# Reshaping a minibinder against an archaeal OB domain

The starting design was a helical minibinder of 81 residues, set against an OB domain-containing protein from Archaea.

Target sequence: MINEYNLPYKDKYIKDLKKEDVKVAISGIIIHKEEDKLVIDDGSGNILVTLSANVGVNSFVKLYGNLLPYEEKFEIHGHFVKNLDNVDKQLYKKAMDVIINSV

Starting design: DEELSQDELVKLLVLIYKTVKGNEKLKRKIIKILKSFGIDFSEEDEDEDYDFIVALLKALKKLNKKNYKIFSEGVKKLLNQ

Computed backbone of the complex, before any changes:
Amino acid sequence: MINEYNLPYKDKYIKDLKKEDVKVAISGIIIHKEEDKLVIDDGSGNILVTLSANVGVNSFVKLYGNLLPYEEKFEIHGHFVKNLDNVDKQLYKKAMDVIINSV
Amino acid sequence: DEELSQDELVKLLVLIYKTVKGNEKLKRKIIKILKSFGIDFSEEDEDEDYDFIVALLKALKKLNKKNYKIFSEGVKKLLNQ
Repeated sequence: MINEYNLPYKDKYIKDLKKEDVKVAISGIIIHKEEDKLVIDDGSGNILVTLSANVGVNSFVKLYGNLLPYEEKFEIHGHFVKNLDNVDKQLYKKAMDVIINSV
Repeated sequence: DEELSQDELVKLLVLIYKTVKGNEKLKRKIIKILKSFGIDFSEEDEDEDYDFIVALLKALKKLNKKNYKIFSEGVKKLLNQ
């Protein structure tokens, strides 16, 4: 029996986010940072994240959080972030594309 | 000639992912084989739940063609069990 707090994070492209998505994982580049706000761009779109984290602009990261509706689009209440700067970005994107799109 | 191409890395990643999907025992065996090549998965669990895809990607980037062949044969043997 699974409830909202025990759901695993689902790897998603920003363009494919839907209202029924609860816990999501987004992989992308930080393109803007303020106090407790980040903007992450995964190549399919960008999204605002509320999270205080020690990551910089241009860092490649995997961001985990809850998807929240915001007007006609989404934002994310971030839980934590994993730095992926030591991971090959192009290879990671190719692998993630195959995994997300495969059955 | 000693490094895997991006196509080889992706094919191997997809093979492993599809092989271990829904089979936790087989997943742990794959992890042990990767550890025999000096690949440490403990760093991937430091801040959150295990992220198998990230750990696999880091591991597969460290394989040369010799170790790729050995690893691929090991995976094939697991599938025949």

Every structure and binding effect here was computed, and none was measured experimentally. Residues belong to the binder unless marked as the target's.

Binder helix 1 lay along a target helix, covering its hydrophobic Leu91, Ala95, Val98 and Ile99. Helix 4 reached target Leu84, Val87 and Tyr92, while Glu48 and Asp51 paired with lysines on the target's strands. Each candidate was built on, and compared with, the baseline: the best design up to that point.

## Leu9Asp, Val54Lys and Lys58Glu

Leu9 rested on target Leu91, Val54 on target Leu84 and Tyr92, and Lys58 on target Val87. In the prediction, replacing them looked like a step backward. No reliable pose emerged, plausibly because burying charges against hydrophobic surface is costly.

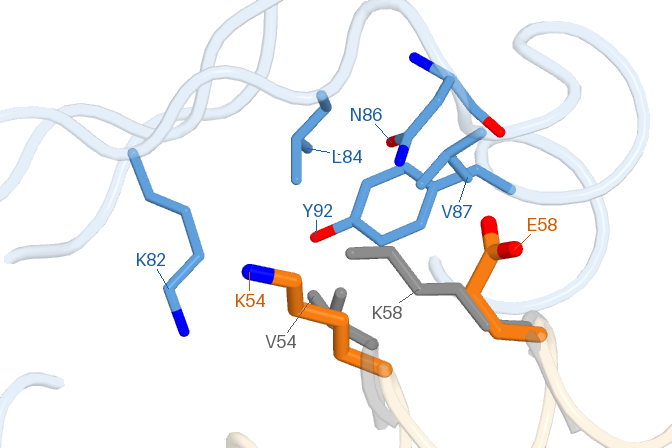
Val54Lys and Lys58Glu overlaid on the earlier pose near target Leu84, Val87 and Tyr92, with old side chains gray, new ones orange and target residues blue. Only one of the repeated predictions is pictured each time, with dashes for its possible hydrogen bonds; the discussion ignores those that don't recur across predictions.

## Asp51Phe

Asp51, in a loop, formed a salt bridge with target Lys62 and a hydrogen bond with target Tyr64. There was reason to expect weaker binding with phenylalanine. The binder's placement became uncertain, probably because the ring could supply neither bond.

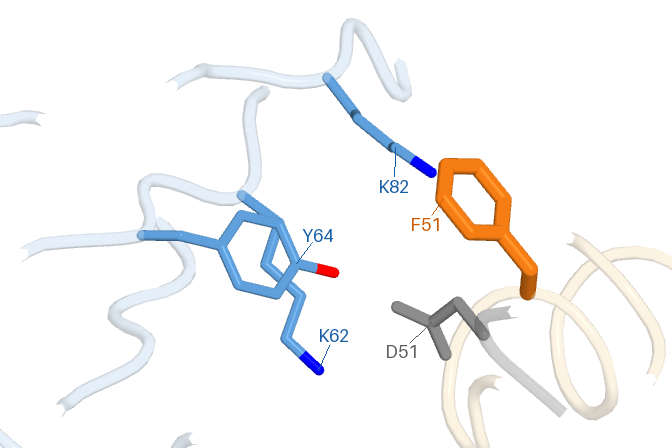
Asp51Phe beside target Lys62, Tyr64 and Lys82.

## Leu9Gln, Glu44Lys and Ile53Val

Leu9 touched target Leu91 and Ile53 touched target Ile99, while Glu44 had no consistent partner. The resulting candidate was predicted to bind more loosely than the baseline. It lacked a convincing pose, perhaps through reduced hydrophobic packing.

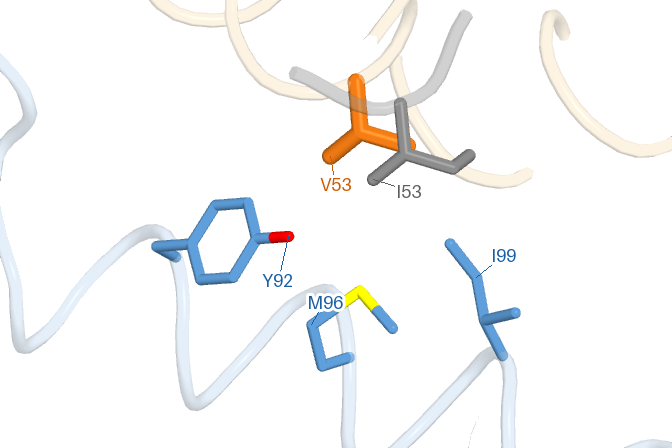
Ile53Val near target Tyr92, Met96 and Ile99.

## Val14Ala, Ile16Ala and Tyr50Pro

Val14, on helix 1, met target Val98; neither Ile16 nor the loop's Tyr50 steadily engaged the target. This candidate was modelled as a better binder and became the baseline.

The binder shifted, bringing Ala14 against target Val98 and Ile99, and Pro50 against target Tyr64 and Phe80. Tyr17 gained a hydrogen bond to target Asp11, and Lys21 one to the backbone of target Tyr9, while Ile53 left target Ile99 and Val54 left target Leu84. Alanine may have allowed a closer approach and proline may have stiffened the loop, but no replacement was tested alone.

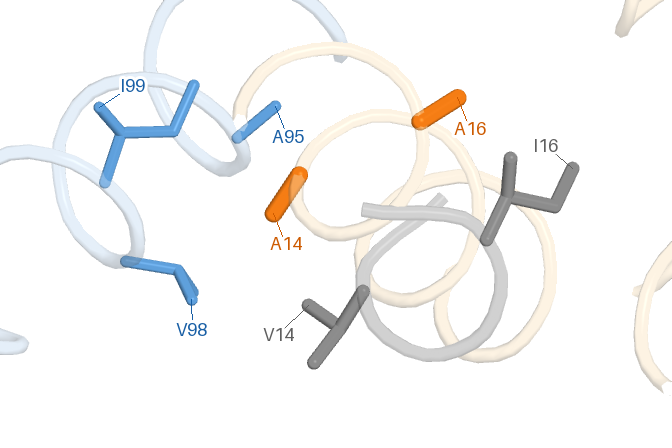
Val14Ala and Ile16Ala with target Ala95, Val98 and Ile99.

## Gln6Glu, Val10Ala and Leu57Ala

Gln6 hydrogen-bonded to target Lys94, and Val10 lay against target Leu91, Lys94 and Ala95. Leu57, on helix 4, nestled among target Val87, Leu91 and Tyr92. The candidate's computed binding was judged worse.

Glu6 and Asp7 formed salt bridges with target Lys94, although Glu6 also approached the like-charged target Asp88. Ala10 lost target Leu91, and Ala57 only grazed target Val87. The gap left by leucine seemed the likeliest cost.

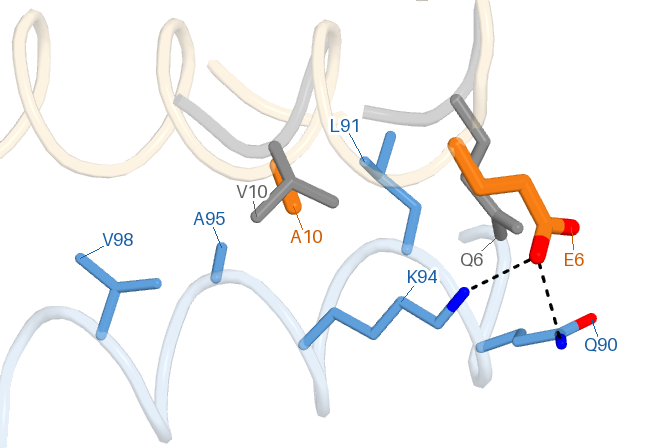
Gln6Glu and Val10Ala near target Gln90, Leu91, Lys94 and Ala95.

## Val10Ala

Here only Val10, facing target Leu91, Lys94 and Ala95, was shortened. The prediction was a gain in affinity, and Ala10 was carried forward.

Alanine kept target Lys94 and Ala95, while Gln6 gained a hydrogen bond to target Asp88 and Asp7 a salt bridge to target Lys94. Less bulk probably let the helices settle together. The previous loss thus pointed to Gln6Glu, Leu57Ala or both.

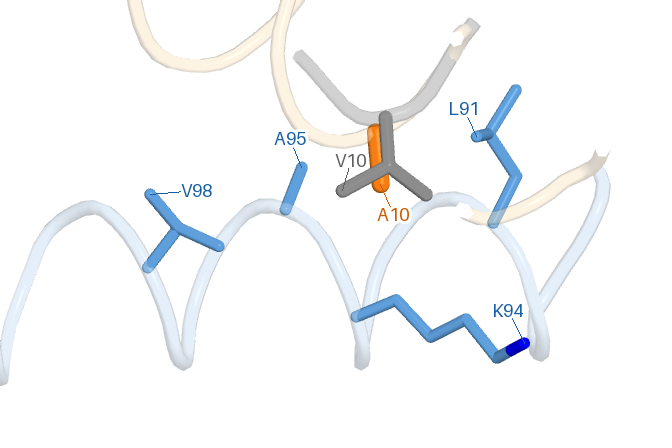
Val10Ala facing target Leu91, Lys94, Ala95 and Val98.

## Leu57Glu

Leu57 still sat among target Val87, Leu91 and Tyr92. Glutamate looked like a large step backward in predicted binding. No dependable pose remained, likely because this greasy patch could not compensate a carboxylate for shedding its water.

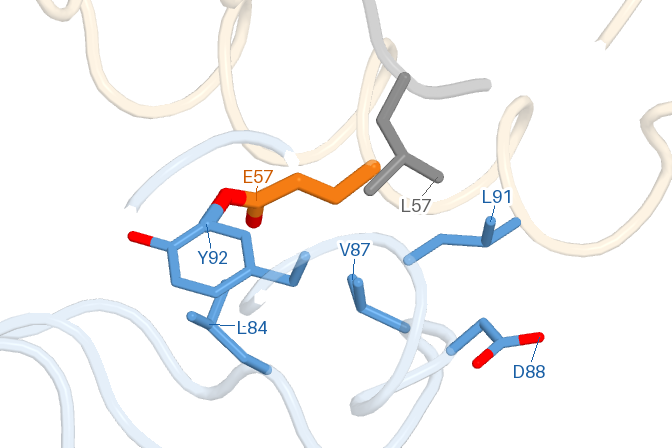
Leu57Glu among target Val87, Asp88, Leu91 and Tyr92.

## Gln6Glu, Ile53Val and Leu57Ala

Gln6 bonded to target Asp88, Ile53 now leaned on target Tyr92, and Leu57 filled its hydrophobic patch. Binding was expected to be much weaker after these replacements. The binder could not be placed reliably, suggesting that trimming both helix 4 residues removed too much packing.

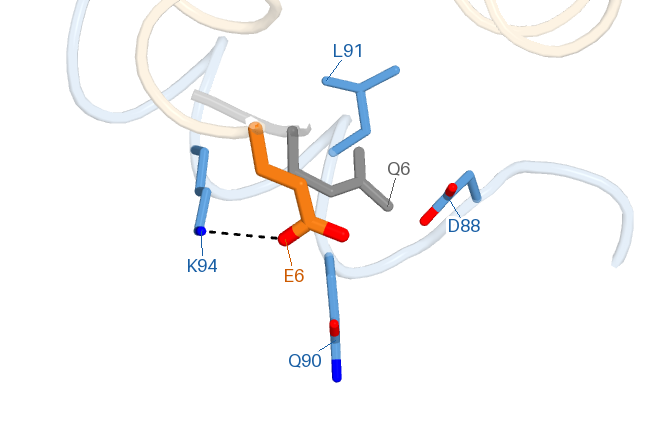
Gln6Glu near target Asp88, Gln90 and Lys94.

## Leu9Gln, Val54Ala and Lys58Gln

Leu9 covered target Leu91 and Val54 met target Lys82 and Val87; Lys58 had no lasting contact. The result was a far looser binder in the model. Its pose was unresolved, possibly because two hydrophobic contacts were weakened together.

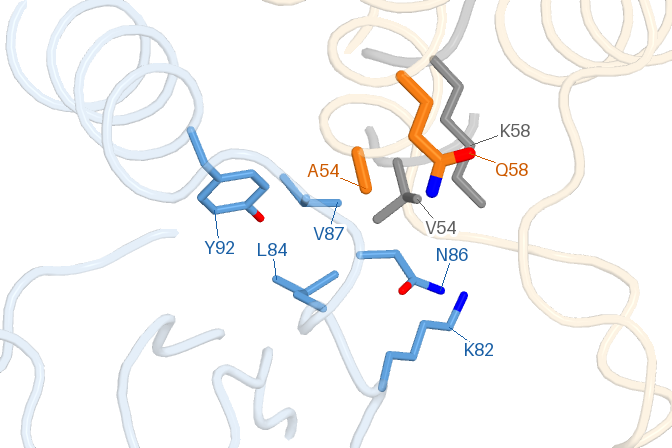
Val54Ala and Lys58Gln near target Lys82, Asn86 and Val87.

## Val54Ala

Val54, against target Lys82 and Val87, was next replaced alone. This candidate was predicted to be a much worse binder than the baseline. It found no trustworthy pose, suggesting that valine's two methyl groups filled space that alanine could not.

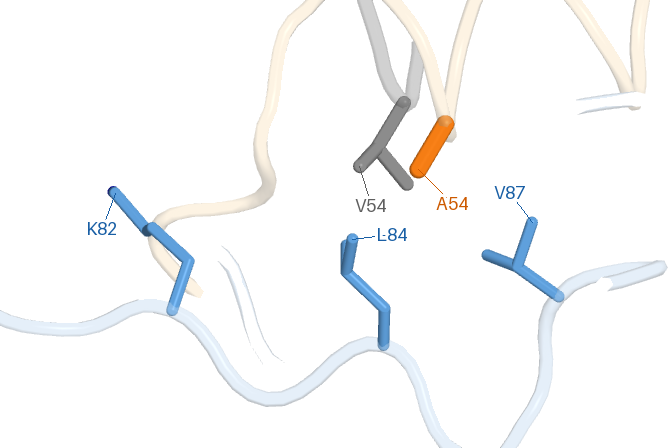
Val54Ala beside target Lys82, Leu84 and Val87.

## Gln6Tyr, Ala10Gly and Leu57Lys

Gln6 engaged target Asp88, Ala10 target Lys94 and Ala95, and Leu57 the patch around target Leu91. Computed binding was judged far worse. No clear arrangement emerged; lysine probably suited the patch poorly, and glycine may have loosened helix 1.

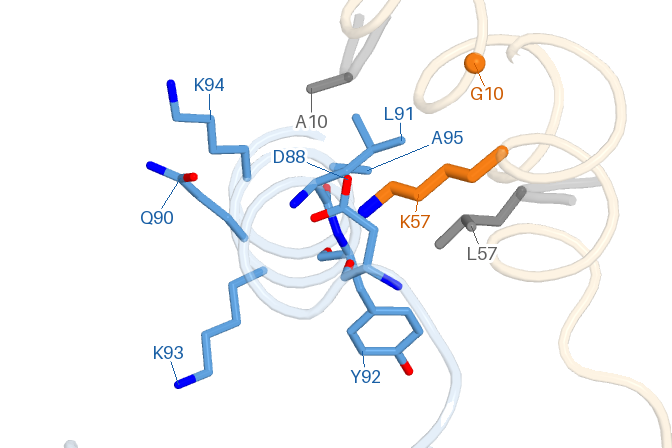
Leu57Lys and Ala10Gly overlaid on the earlier pose near target Leu91, Tyr92, Lys94 and Ala95.

## Gln6Leu, Tyr17Val and Lys18Val

The original helix 1 residues hydrogen-bonded to target Asp88, Asp11 and Ser102, respectively, and Tyr17 also touched target Ile99. The prediction read as a large loss in affinity. The pose became doubtful, perhaps because none of the new side chains could form hydrogen bonds.

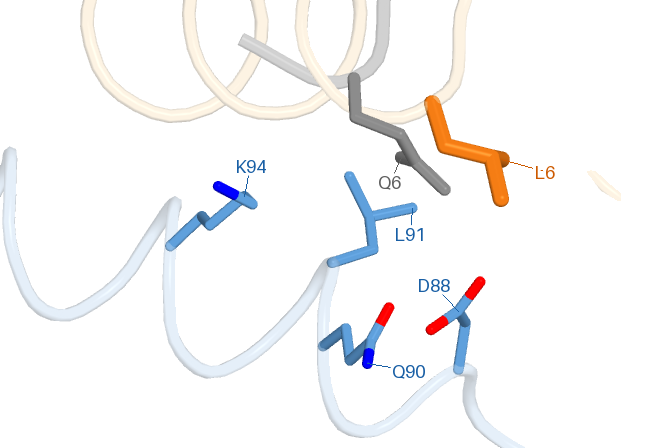
Gln6Leu near target Asp88, Gln90 and Lys94.

## Leu13Met, Tyr17Lys and Glu48Lys

Leu13 rested on target Ala95, Tyr17 spanned target Asp11 and Ile99, and Glu48 held target Lys82 by a salt bridge and a backbone hydrogen bond. This candidate looked like a major setback in the model. It had no settled placement, and both charge repulsion at position 48 and the missing aromatic ring were plausible causes.

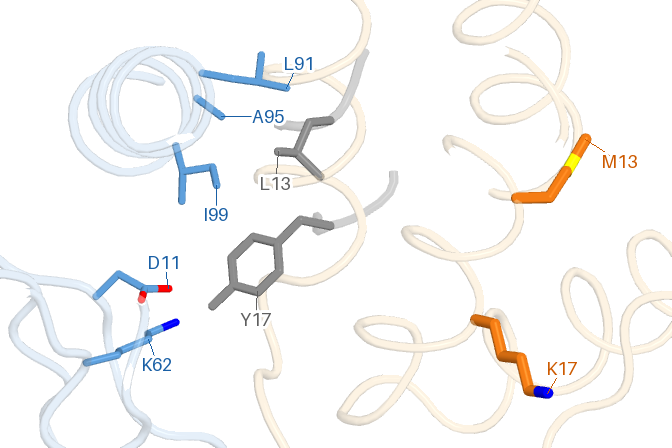
Tyr17Lys and Leu13Met overlaid on the earlier pose near target Asp11, Ala95 and Ile99.

## Ile53Val

Ile53 lay against target Tyr92, and valine shortened it by one carbon. There was reason to expect much weaker binding. No credible pose survived; reach may have mattered, but that contact hardly explained so large an effect.

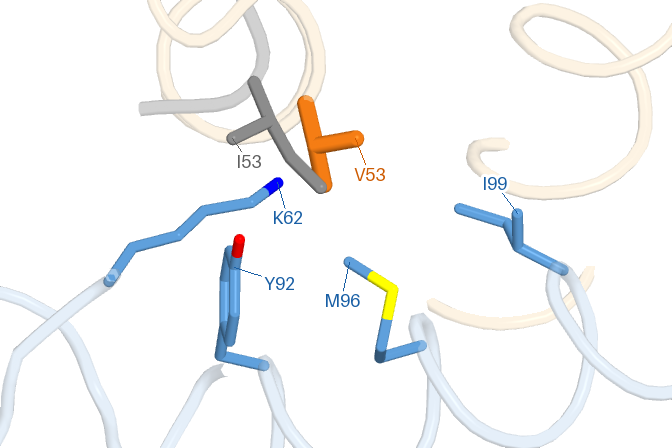
Ile53Val with target Lys62, Tyr92, Met96 and Ile99.

## Leu13Pro, Ala14Glu and Lys61Glu

Leu13 touched target Ala95, Ala14 fitted against target Val98 and Ile99, and Lys61 paired with target Asp88 while touching target Leu91. The resulting binder was predicted to be far looser. Its position was indeterminate, and each replacement was suspect: proline disrupts helices, Glu14 would face hydrophobic surface, and Glu61 would face another acid.

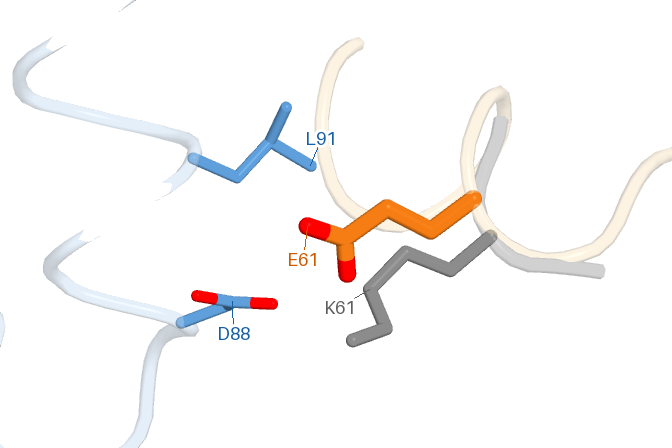
Lys61Glu overlaid on the earlier pose beside target Asp88 and Leu91.

## Gln6Glu, Asp51Arg and Leu57Tyr

Gln6 bonded to target Asp88, Asp51 held target Lys62 and Tyr64, and Leu57 met target Val87, Leu91 and Tyr92. This candidate was modelled as a far worse binder.

The pose moved, with Tyr57 landing on target Leu91, Lys94 and Ala95, and Arg51 merely brushing target Asn86 and Val87. Glu6 had no steady partner, Leu9 lost target Leu91, and Asp7 and Ala10 lost target Lys94. Charge reversal may have released the loop while tyrosine crowded helix 1.

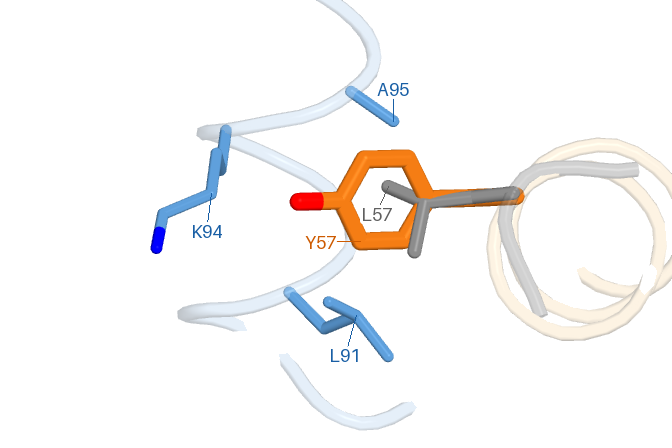
Leu57Tyr near target Leu91, Lys94 and Ala95, with the old binder overlaid on the new pose.

## Gln6Glu, Leu13Ile and Lys58Gln

Gln6 bonded to target Asp88 and Leu13 touched target Ala95, while Lys58 lacked a regular partner. Predicted binding was judged better, and all three replacements were kept.

Glu6 made a salt bridge with target Lys94 and a hydrogen bond with target Gln90, despite lying near target Asp88. Ile13 reached target Leu91 as well as Ala95, Gln58 skimmed target Asn86, and Lys18 gained contact with target Ile99. Either the new polar bonds or the broader packing could have helped.

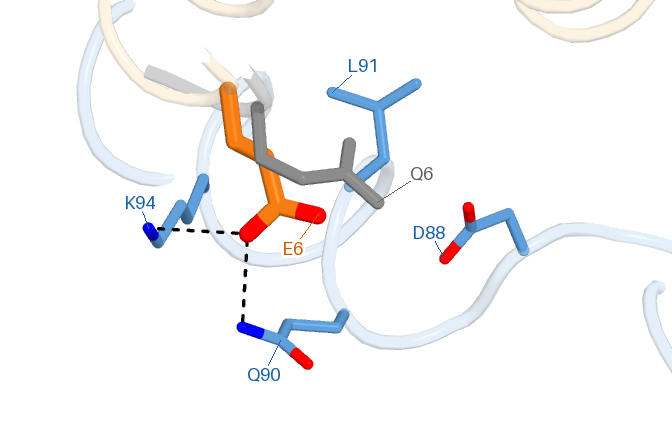
Gln6Glu with target Asp88, Gln90, Leu91 and Lys94.

## What this target wants from a binder

That candidate was the best overall, with a confidently modelled interface and far better predicted binding than the start. It carried Gln6Glu, Val10Ala, Leu13Ile, Val14Ala, Ile16Ala, Tyr50Pro and Lys58Gln.

Final design: DEELSEDELAKLIALAYKTVKGNEKLKRKIIKILKSFGIDFSEEDEDEDPDFIVALLQALKKLNKKNYKIFSEGVKKLLNQ

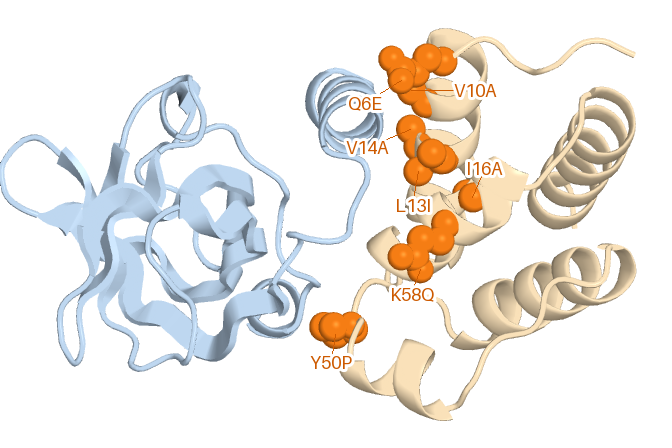
The final complex, with the target pale blue, the binder pale orange and side chains that differ from the start as orange spheres.

The predictions favored aliphatic side chains over target Val87, Leu91 and Tyr92, supplied by Leu9, Ile13, Ile53, Val54 and Leu57, with single replacements supporting the last three most directly. Against the target helix they favored small residues: alanine at 10 and, less certainly, at 14. Pro50 extended the packing to target Phe80.

Around this core, the preferred design matched polar partners: Glu6 and Asp7 with target Lys94, Tyr17 and Lys21 with target Asp11, Asp51 with target Lys62 and Tyr64, and Lys61 with target Asp88. The predictions argued against charging the core, shortening positions 53, 54 or 57, and removing the acid at 51. On evidence from combined replacements only, they also disfavored losing Tyr17, reversing paired charges, and putting glycine or proline in helix 1.